# Mutating a minibinder against MraZ

The starting design is a helical minibinder of 74 residues, with no reliably predicted position on its target, the transcriptional regulator MraZ from Salinispora tropica. All structures and binding effects here are computed, not measured.

Target sequence: MFLGTHTPRLDDKGRLILPAKFRDELAGGVVITKGQERCLYVFPTPEFQHIADQLRAQPMTHKAARAYSRVFFASAHDEVPDKQGRVTIPGHLREYAALDRDLVVIGAHTRVEIWDRVAWESYLAESEDEFADIEEGVLPGL

Starting design: SYEILRRFLKAVRQFPREFRRPVYRAARKILFLLRRNRRRAAEILERLIEAFPRGPKEPVELAKAFVAELEAAQ

Modelled complex:
């Protein structure tokens, strides 16, 4: 389970050191791909395989579902973090997420997300305003 | 570059609450346009400034400074 917010920096070669809290669960390998809202999703390799198996079991009859699946898998970059928890983000993923030097890395339960810091601050500020105003019963179980 | 935009985003809370969502969304659109079309990014920000002629001073001045930076870089 991944929780919390961390503010690492990207180096000149497109590498970041994963938050120490996340390293043990990610040490066996990660898959990095395009996420919604122009962030990057980071999965432990077993979790990515589970998602891939679930998507393969779905009928690919809807145009939007086919397009989502193609972008998700074709953009995927797999690697094993080094001993210090360092990963390399390929250029096409850095470009998609508009990553500069300052990043935000969040835990999103079963995945980690990598955001440009400016993009995250904007998204979070908007989302917090909406969260504070959510009417009762909009969220499941709340 | 990003520093002026970051300072702008911190100042967006000075807008009336009903205008903050469109402003945050415009800023993110501008961020992703910077790599593909700087002129389009500047145009969106200029229209934002024009929509708030009596807007809060700090974020309006930061937006104008960012437009000037974008135009200077082509």
């Amino acid at each position: 389970m991944f929780l919390g917010t961390h503010t690492p920096r990207l180096d000149d070669k497109g590498r970041l050191i994963l938050p120490a809290k996340f390293r043990d669960e990610l040490a066996g390998g990660v898959v990095i791909t395009k996420g919604q809202e122009r962030c990057l999703y980071v999965f432990p390799t077993p979790e990515f395989q589970h998602i891939a198996d679930q998507l393969r079991a779905q009928p690919m009859t809807h145009k939007a579902a086919r397009a989502y699946s193609r972008v998700f898998f074709a953009s995927a970059h797999d690697e094993v973090p080094d001993k210090q928890g360092r990963v390399t983000i390929p250029g096409h993923l850095r470009e998609y997420a508009a990553l500069d030097r300052d990043l935000v890395v969040i835990g999103a339960h079963t995945r980690v997300e990598i955001w440009d810091r400016v993009a995250w601050e904007s998204y979070l500020a908007e989302s917090e305003d909406e969260f504070a105003d959510i009417e009762e019963g909009v969220l499941p179980g709340l | 570059s990003y520093e002026i935009l970051r300072r702008f985003l911190k100042a967006v809370r000075q807008f009336p609450r009903e205008f903050r969502r469109p402003v945050y969304r415009a800023a993110r659109k501008i961020l992703f346009l910077l790599r593909r079309n700087r002129r389009r990014a500047a145009e969106i920000l200029e229209r934002l400034i024009e929509a708030f002629p009596r807007g809060p001073k700090e974020p309006v001045e930061l937006a104008k400074a960012f437009v000037a930076e974008l135009e200077a870089a082509q």

Each mutant is made from the incumbent, the best design so far. Mutations always belong to the binder.

## 1. L9V

Problem: L9, in helix 1, has no dependable contacts. Is a gain, loss or no change predicted from L9V?

Solution: No change. With the smaller side chain, placement remains uncertain. The starting design stays.

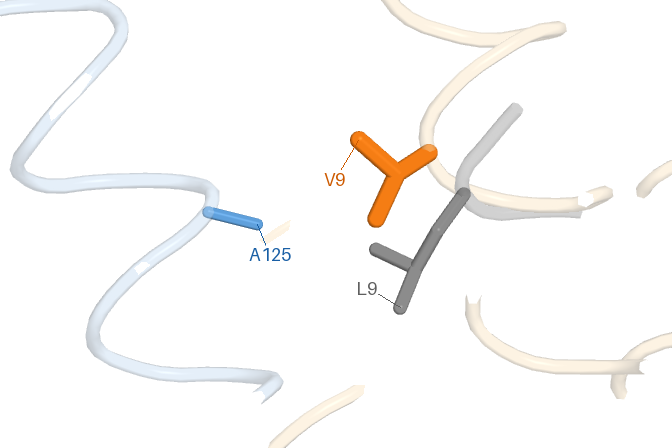
L9V near target A125, with the old binder overlaid on the new pose; old side chains are gray, new ones orange and target residues blue. Only one of the repeated predictions is pictured each time, with dashes for its possible hydrogen bonds; a bond that most other predictions lack is treated as absent in the text.

## 2. R6W

Problem: R6, also in helix 1, has no assignable partner. What's the predicted verdict on R6W?

Solution: Neutral. Swapping a charge for an aromatic ring does not settle the pose, and the mutation is dropped.

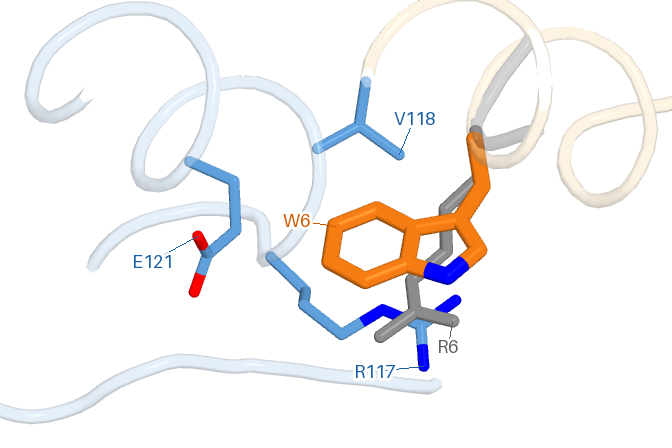
R6W with target R117, V118 and E121.

## 3. L31N

Problem: L31 lies in helix 2, its contacts unknown. Should L31N be considered a predicted downgrade?

Solution: No, essentially a lateral move. N31 rests against target V118, apparently to little benefit, and is not kept.

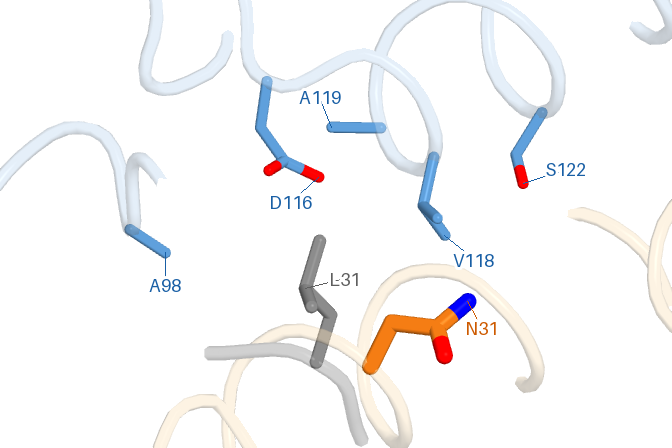
L31N with target A98, D116, V118, A119 and S122.

## 4. R40E

Problem: R40, in helix 3, has no established contacts. True or false: R40E is predicted to cost some binding.

Solution: False; predicted binding improves slightly, making this the incumbent. The binder now has a defined pose, but E40 makes no lasting target contact. Reduced repulsion within the arginine-rich binder might contribute.

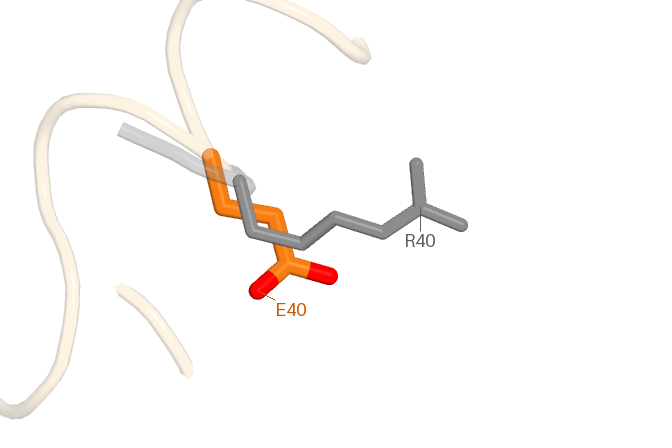
R40E, with no target residue close enough to draw.

## 5. R20N and Y24R

Problem: In helix 2, R20 grazes target D129, while Y24 packs against target A125 and E126 and makes a backbone hydrogen bond to S122. Do R20N and Y24R bring a predicted gain, loss or no change?

Solution: Loss, so the incumbent stays. The pose becomes uncertain. Lost aromatic packing is a plausible cause, though neither mutation is tested alone.

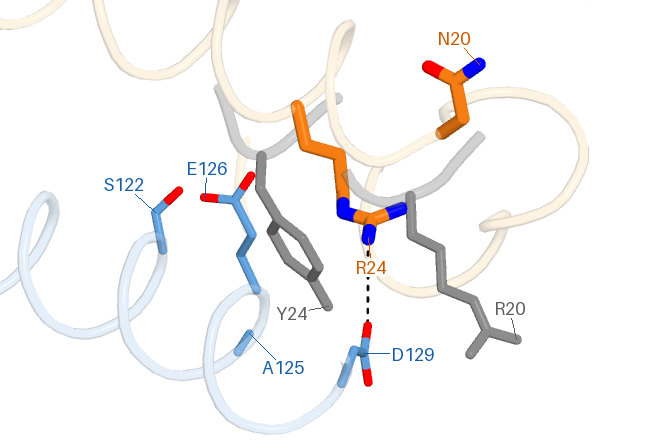
R20N and Y24R with target S122, A125, E126 and D129.

## 6. Y24L and R28H

Problem: Y24 contacts target S122, A125 and E126. One turn along, R28 hydrogen-bonds to target S122, packs against S122 and Y123, and forms a salt bridge with E126. What's the verdict on Y24L with R28H?

Solution: Unfavourable, with weaker predicted binding; both are dropped. No reliable placement emerges, perhaps because leucine lacks tyrosine's broad ring and histidine lacks arginine's reach and dependable charge.

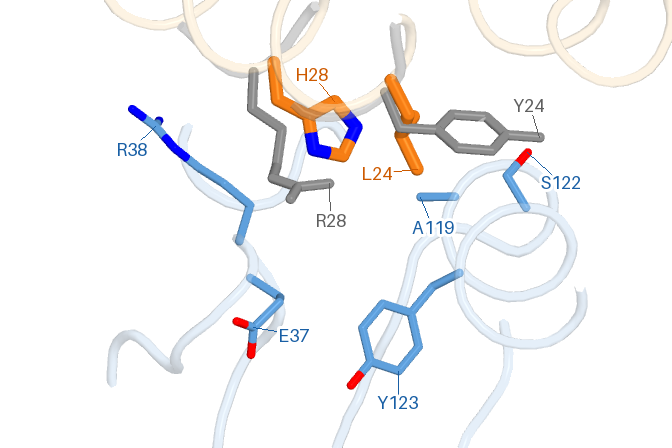
Y24L and R28H with target E37, R38, A119, S122 and Y123, the old binder overlaid on the new pose.

## 7. R7E

Problem: R7, in helix 1, has no consistent target partner. Is R7E a predicted downgrade from the incumbent?

Solution: No, a lateral move, and it is not kept. E7 also lacks a partner. Binder R35 loses its hydrogen bond to the backbone of target L99, at no evident cost.

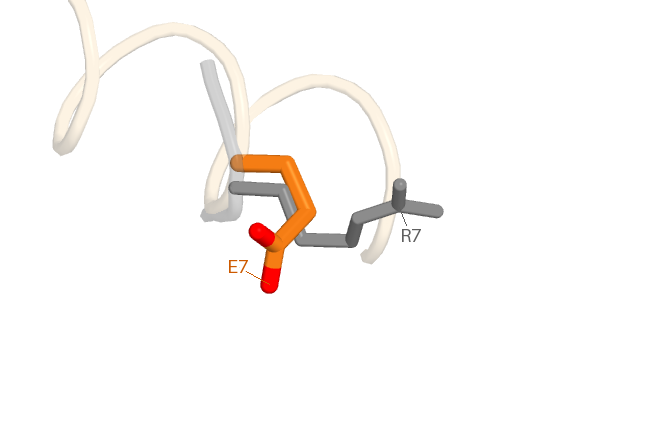
R7E, with no target residue in drawing range.

## 8. S1N

Problem: S1, in the N-terminal loop, brushes target D100 and D102. True or false: S1N would weaken binding.

Solution: False; predicted binding is retained, and so is the incumbent. N1 makes no persistent contact. Shifts elsewhere may balance out: for example, binder R6 gains packing against target E121 while binder R28 loses it against Y123.

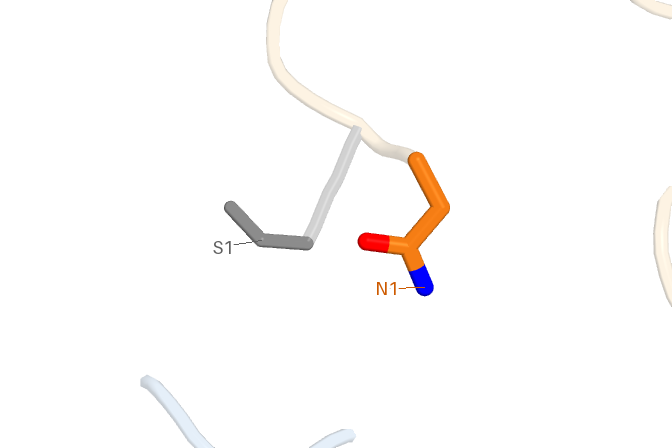
S1N, the old binder overlaid on the new pose, with no target residue near enough to draw.

## 9. R17Y and R28N

Problem: In helix 2, R17 forms a salt bridge with target D133, and R28 engages target S122, Y123 and E126. Is a gain, loss or no change expected from R17Y with R28N?

Solution: Loss, and the pair is discarded. Placement becomes unreliable, probably because neutral side chains cannot supply salt bridges to this acidic helix. Each mutation's share is unknown.

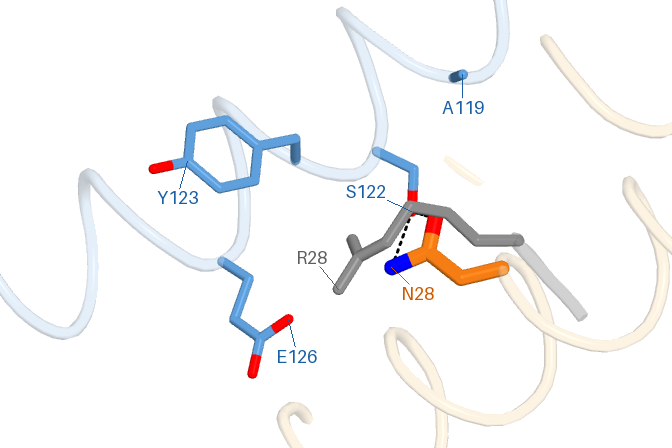
R28N with target A119, S122, Y123 and E126.

## 10. F32R

Problem: F32, in helix 2, lies against target R38, A97 and A98. What's the verdict on F32R?

Solution: Unfavourable: predicted binding weakens, and F32 stays. The mutant has no settled pose. Arginine may repel target R38 while giving up the ring's packing.

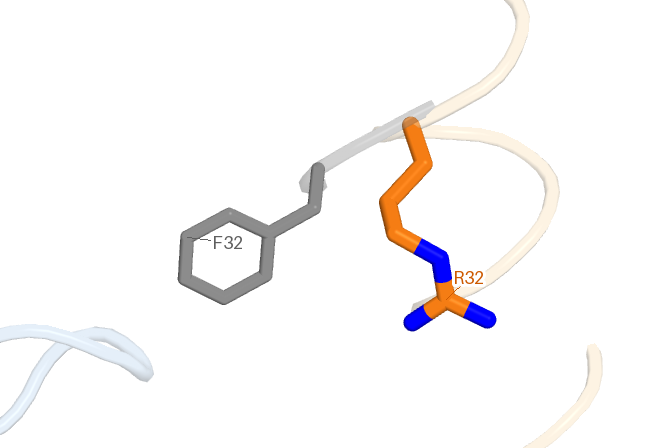
F32R, the old binder overlaid on the new pose, with no target residue in drawing range.

## 11. L31H

Problem: L31 now sits against target D116, V118 and A119. Should L31H be considered a predicted downgrade?

Solution: No, an upgrade, and the new incumbent. H31 keeps the packing against D116 and V118 and adds a hydrogen bond to D116, although binder F32 loses target A97 and A98. The ring probably helps by combining packing with a polar bond, one that asparagine did not make in mutant 3.

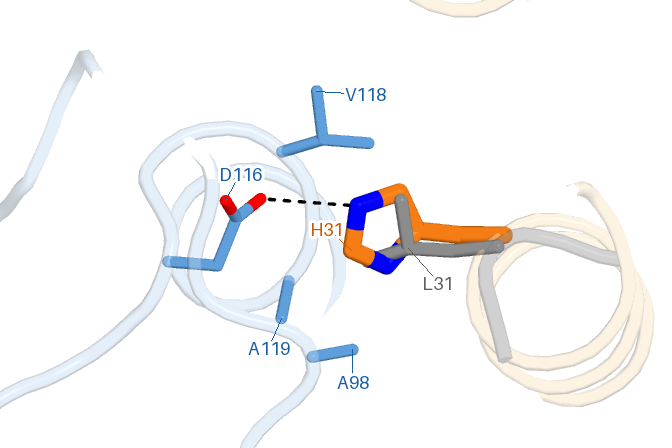
L31H with target A98, D116, V118 and A119.

## 12. L9V and L48I

Problem: L9 now touches target S122; L48, in helix 3, has no regular target contact. True or false: L9V with L48I would cost some binding.

Solution: False; the predicted gain is large, and both are carried forward. V9 still meets S122, and I48 stays off the interface. Binder R6, Y24 and H31 gain packing against target E121, S122 and A98 respectively, suggesting a snugger fit. L9V alone was neutral, but in a different background, so the credit cannot be divided.

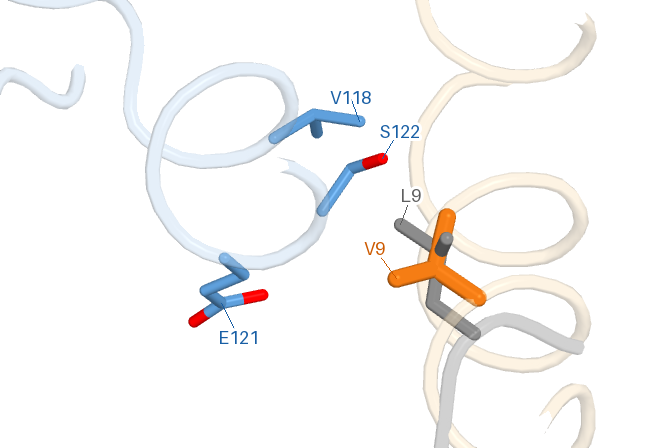
L9V with target V118, E121 and S122.

## 13. R28L and H31L

Problem: R28 contacts target A119, S122, Y123 and E126; H31 contacts target A98, D116 and V118. Do R28L and H31L bring a predicted gain, loss or no change?

Solution: A large loss; the incumbent stands. The binder can no longer be placed reliably, likely because leucines cannot replace the side-chain hydrogen bonds to S122 and D116 or the salt bridge with E126.

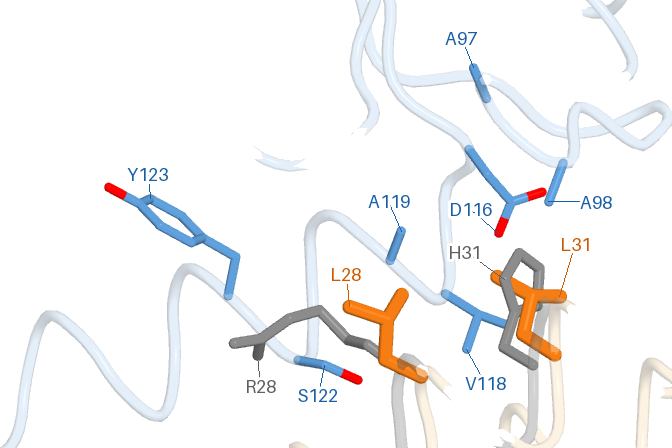
R28L and H31L with target A97, A98, D116, V118, A119, S122 and Y123.

## 14. F32Q and R35W

Problem: F32 leans on target R38, and R35, in the following loop, forms a salt bridge with target D100. What's the verdict on F32Q with R35W?

Solution: Unfavourable, with weaker predicted binding; neither is kept. Q32 still meets R38, and W35 spreads over target R94, E95, A98 and L99. The D100 bridge disappears, and binder R13 replaces R20 in pairing with target D129. The added contacts may not repay the lost charge pair or phenyl ring.

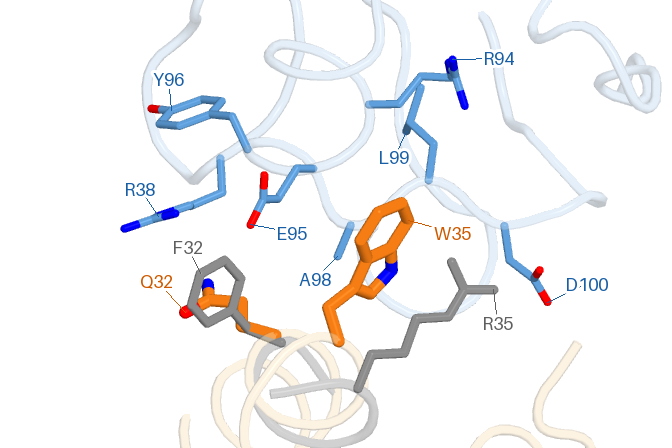
F32Q and R35W with target R38, R94, E95, Y96, A98, L99 and D100.

## 15. R21H

Problem: R21, in helix 2, packs against target E126 and E130 and forms salt bridges with both. Is R21H a predicted downgrade?

Solution: Yes, a downgrade, so R21 stays. H21 touches and hydrogen-bonds to E126, but both bridges vanish, as does that between binder R6 and target E121. A shorter, mostly neutral side chain seems ill suited to spanning these glutamates.

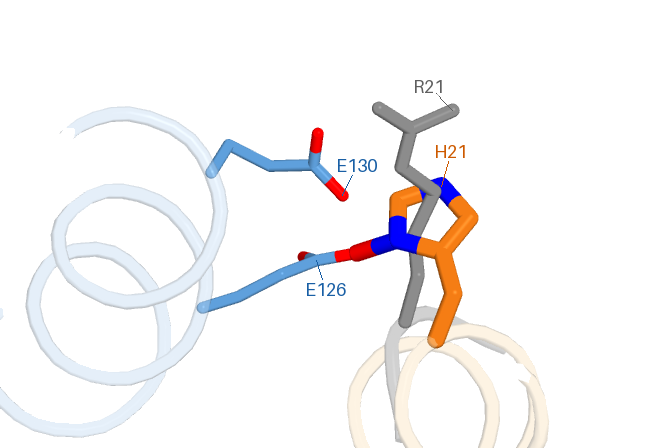
R21H with target E126 and E130.

## 16. I4R and L62I

Problem: Neither I4, in helix 1, nor L62, in helix 4, consistently touches the target. True or false: I4R with L62I would cost some binding.

Solution: False; predicted binding improves greatly, and both are kept. Neither new residue holds a target contact. However, binder Y2 gains a hydrogen bond to the backbone of target A98 and packing against D116, and binder E3 gains a salt bridge with target R117. The effect appears indirect and could come from either mutation or both.

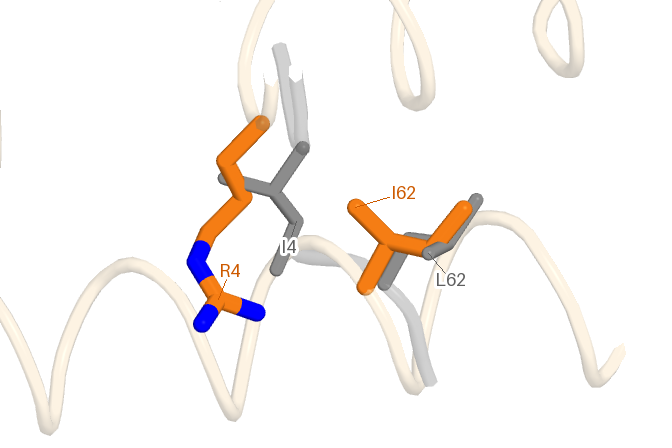
I4R and L62I, with no target residue close enough to draw.

## What this target wants

The best design overall is mutant 16, carrying I4R, L9V, L31H, R40E, L48I and L62I. It is predicted to bind far better than the start, with a confidently modelled interface.

Final design: SYERLRRFVKAVRQFPREFRRPVYRAARKIHFLLRRNRREAAEILERIIEAFPRGPKEPVEIAKAFVAELEAAQ

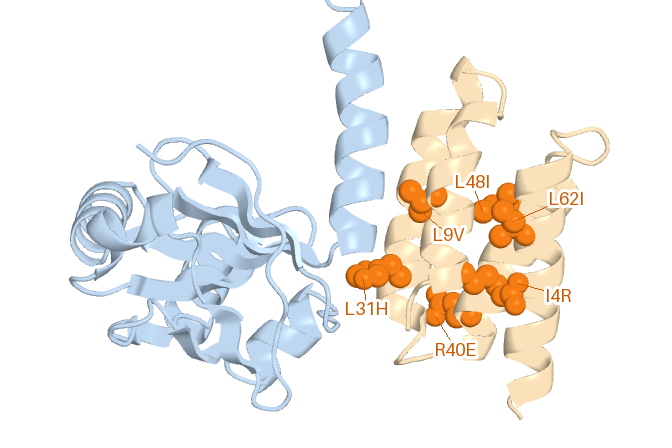
The final complex, with the target pale blue, the binder pale orange and side chains that differ from the start as orange spheres.

The predictions favour long, positive side chains along binder helix 2, facing the target's acidic helix: R17 pairs with D133, R20 with D129, R21 with E126 and E130, and R25 and R28 with E126. They also favour binder rings alongside: Y24 against target S122, A125 and E126, F32 against R38, and a hydrogen-bonding H31 at D116.

On the flanks, binder Y2 and L5 cover target V118, while binder E3, R6 and R35 complement the charges of target R117, E121 and D100. Changes away from the interface can help too, possibly by adjusting the fit.

The predictions argue against histidine at binder position 21 and arginine at 32. They also discourage replacing Y24, R28 or R35, although that evidence comes only from paired mutations.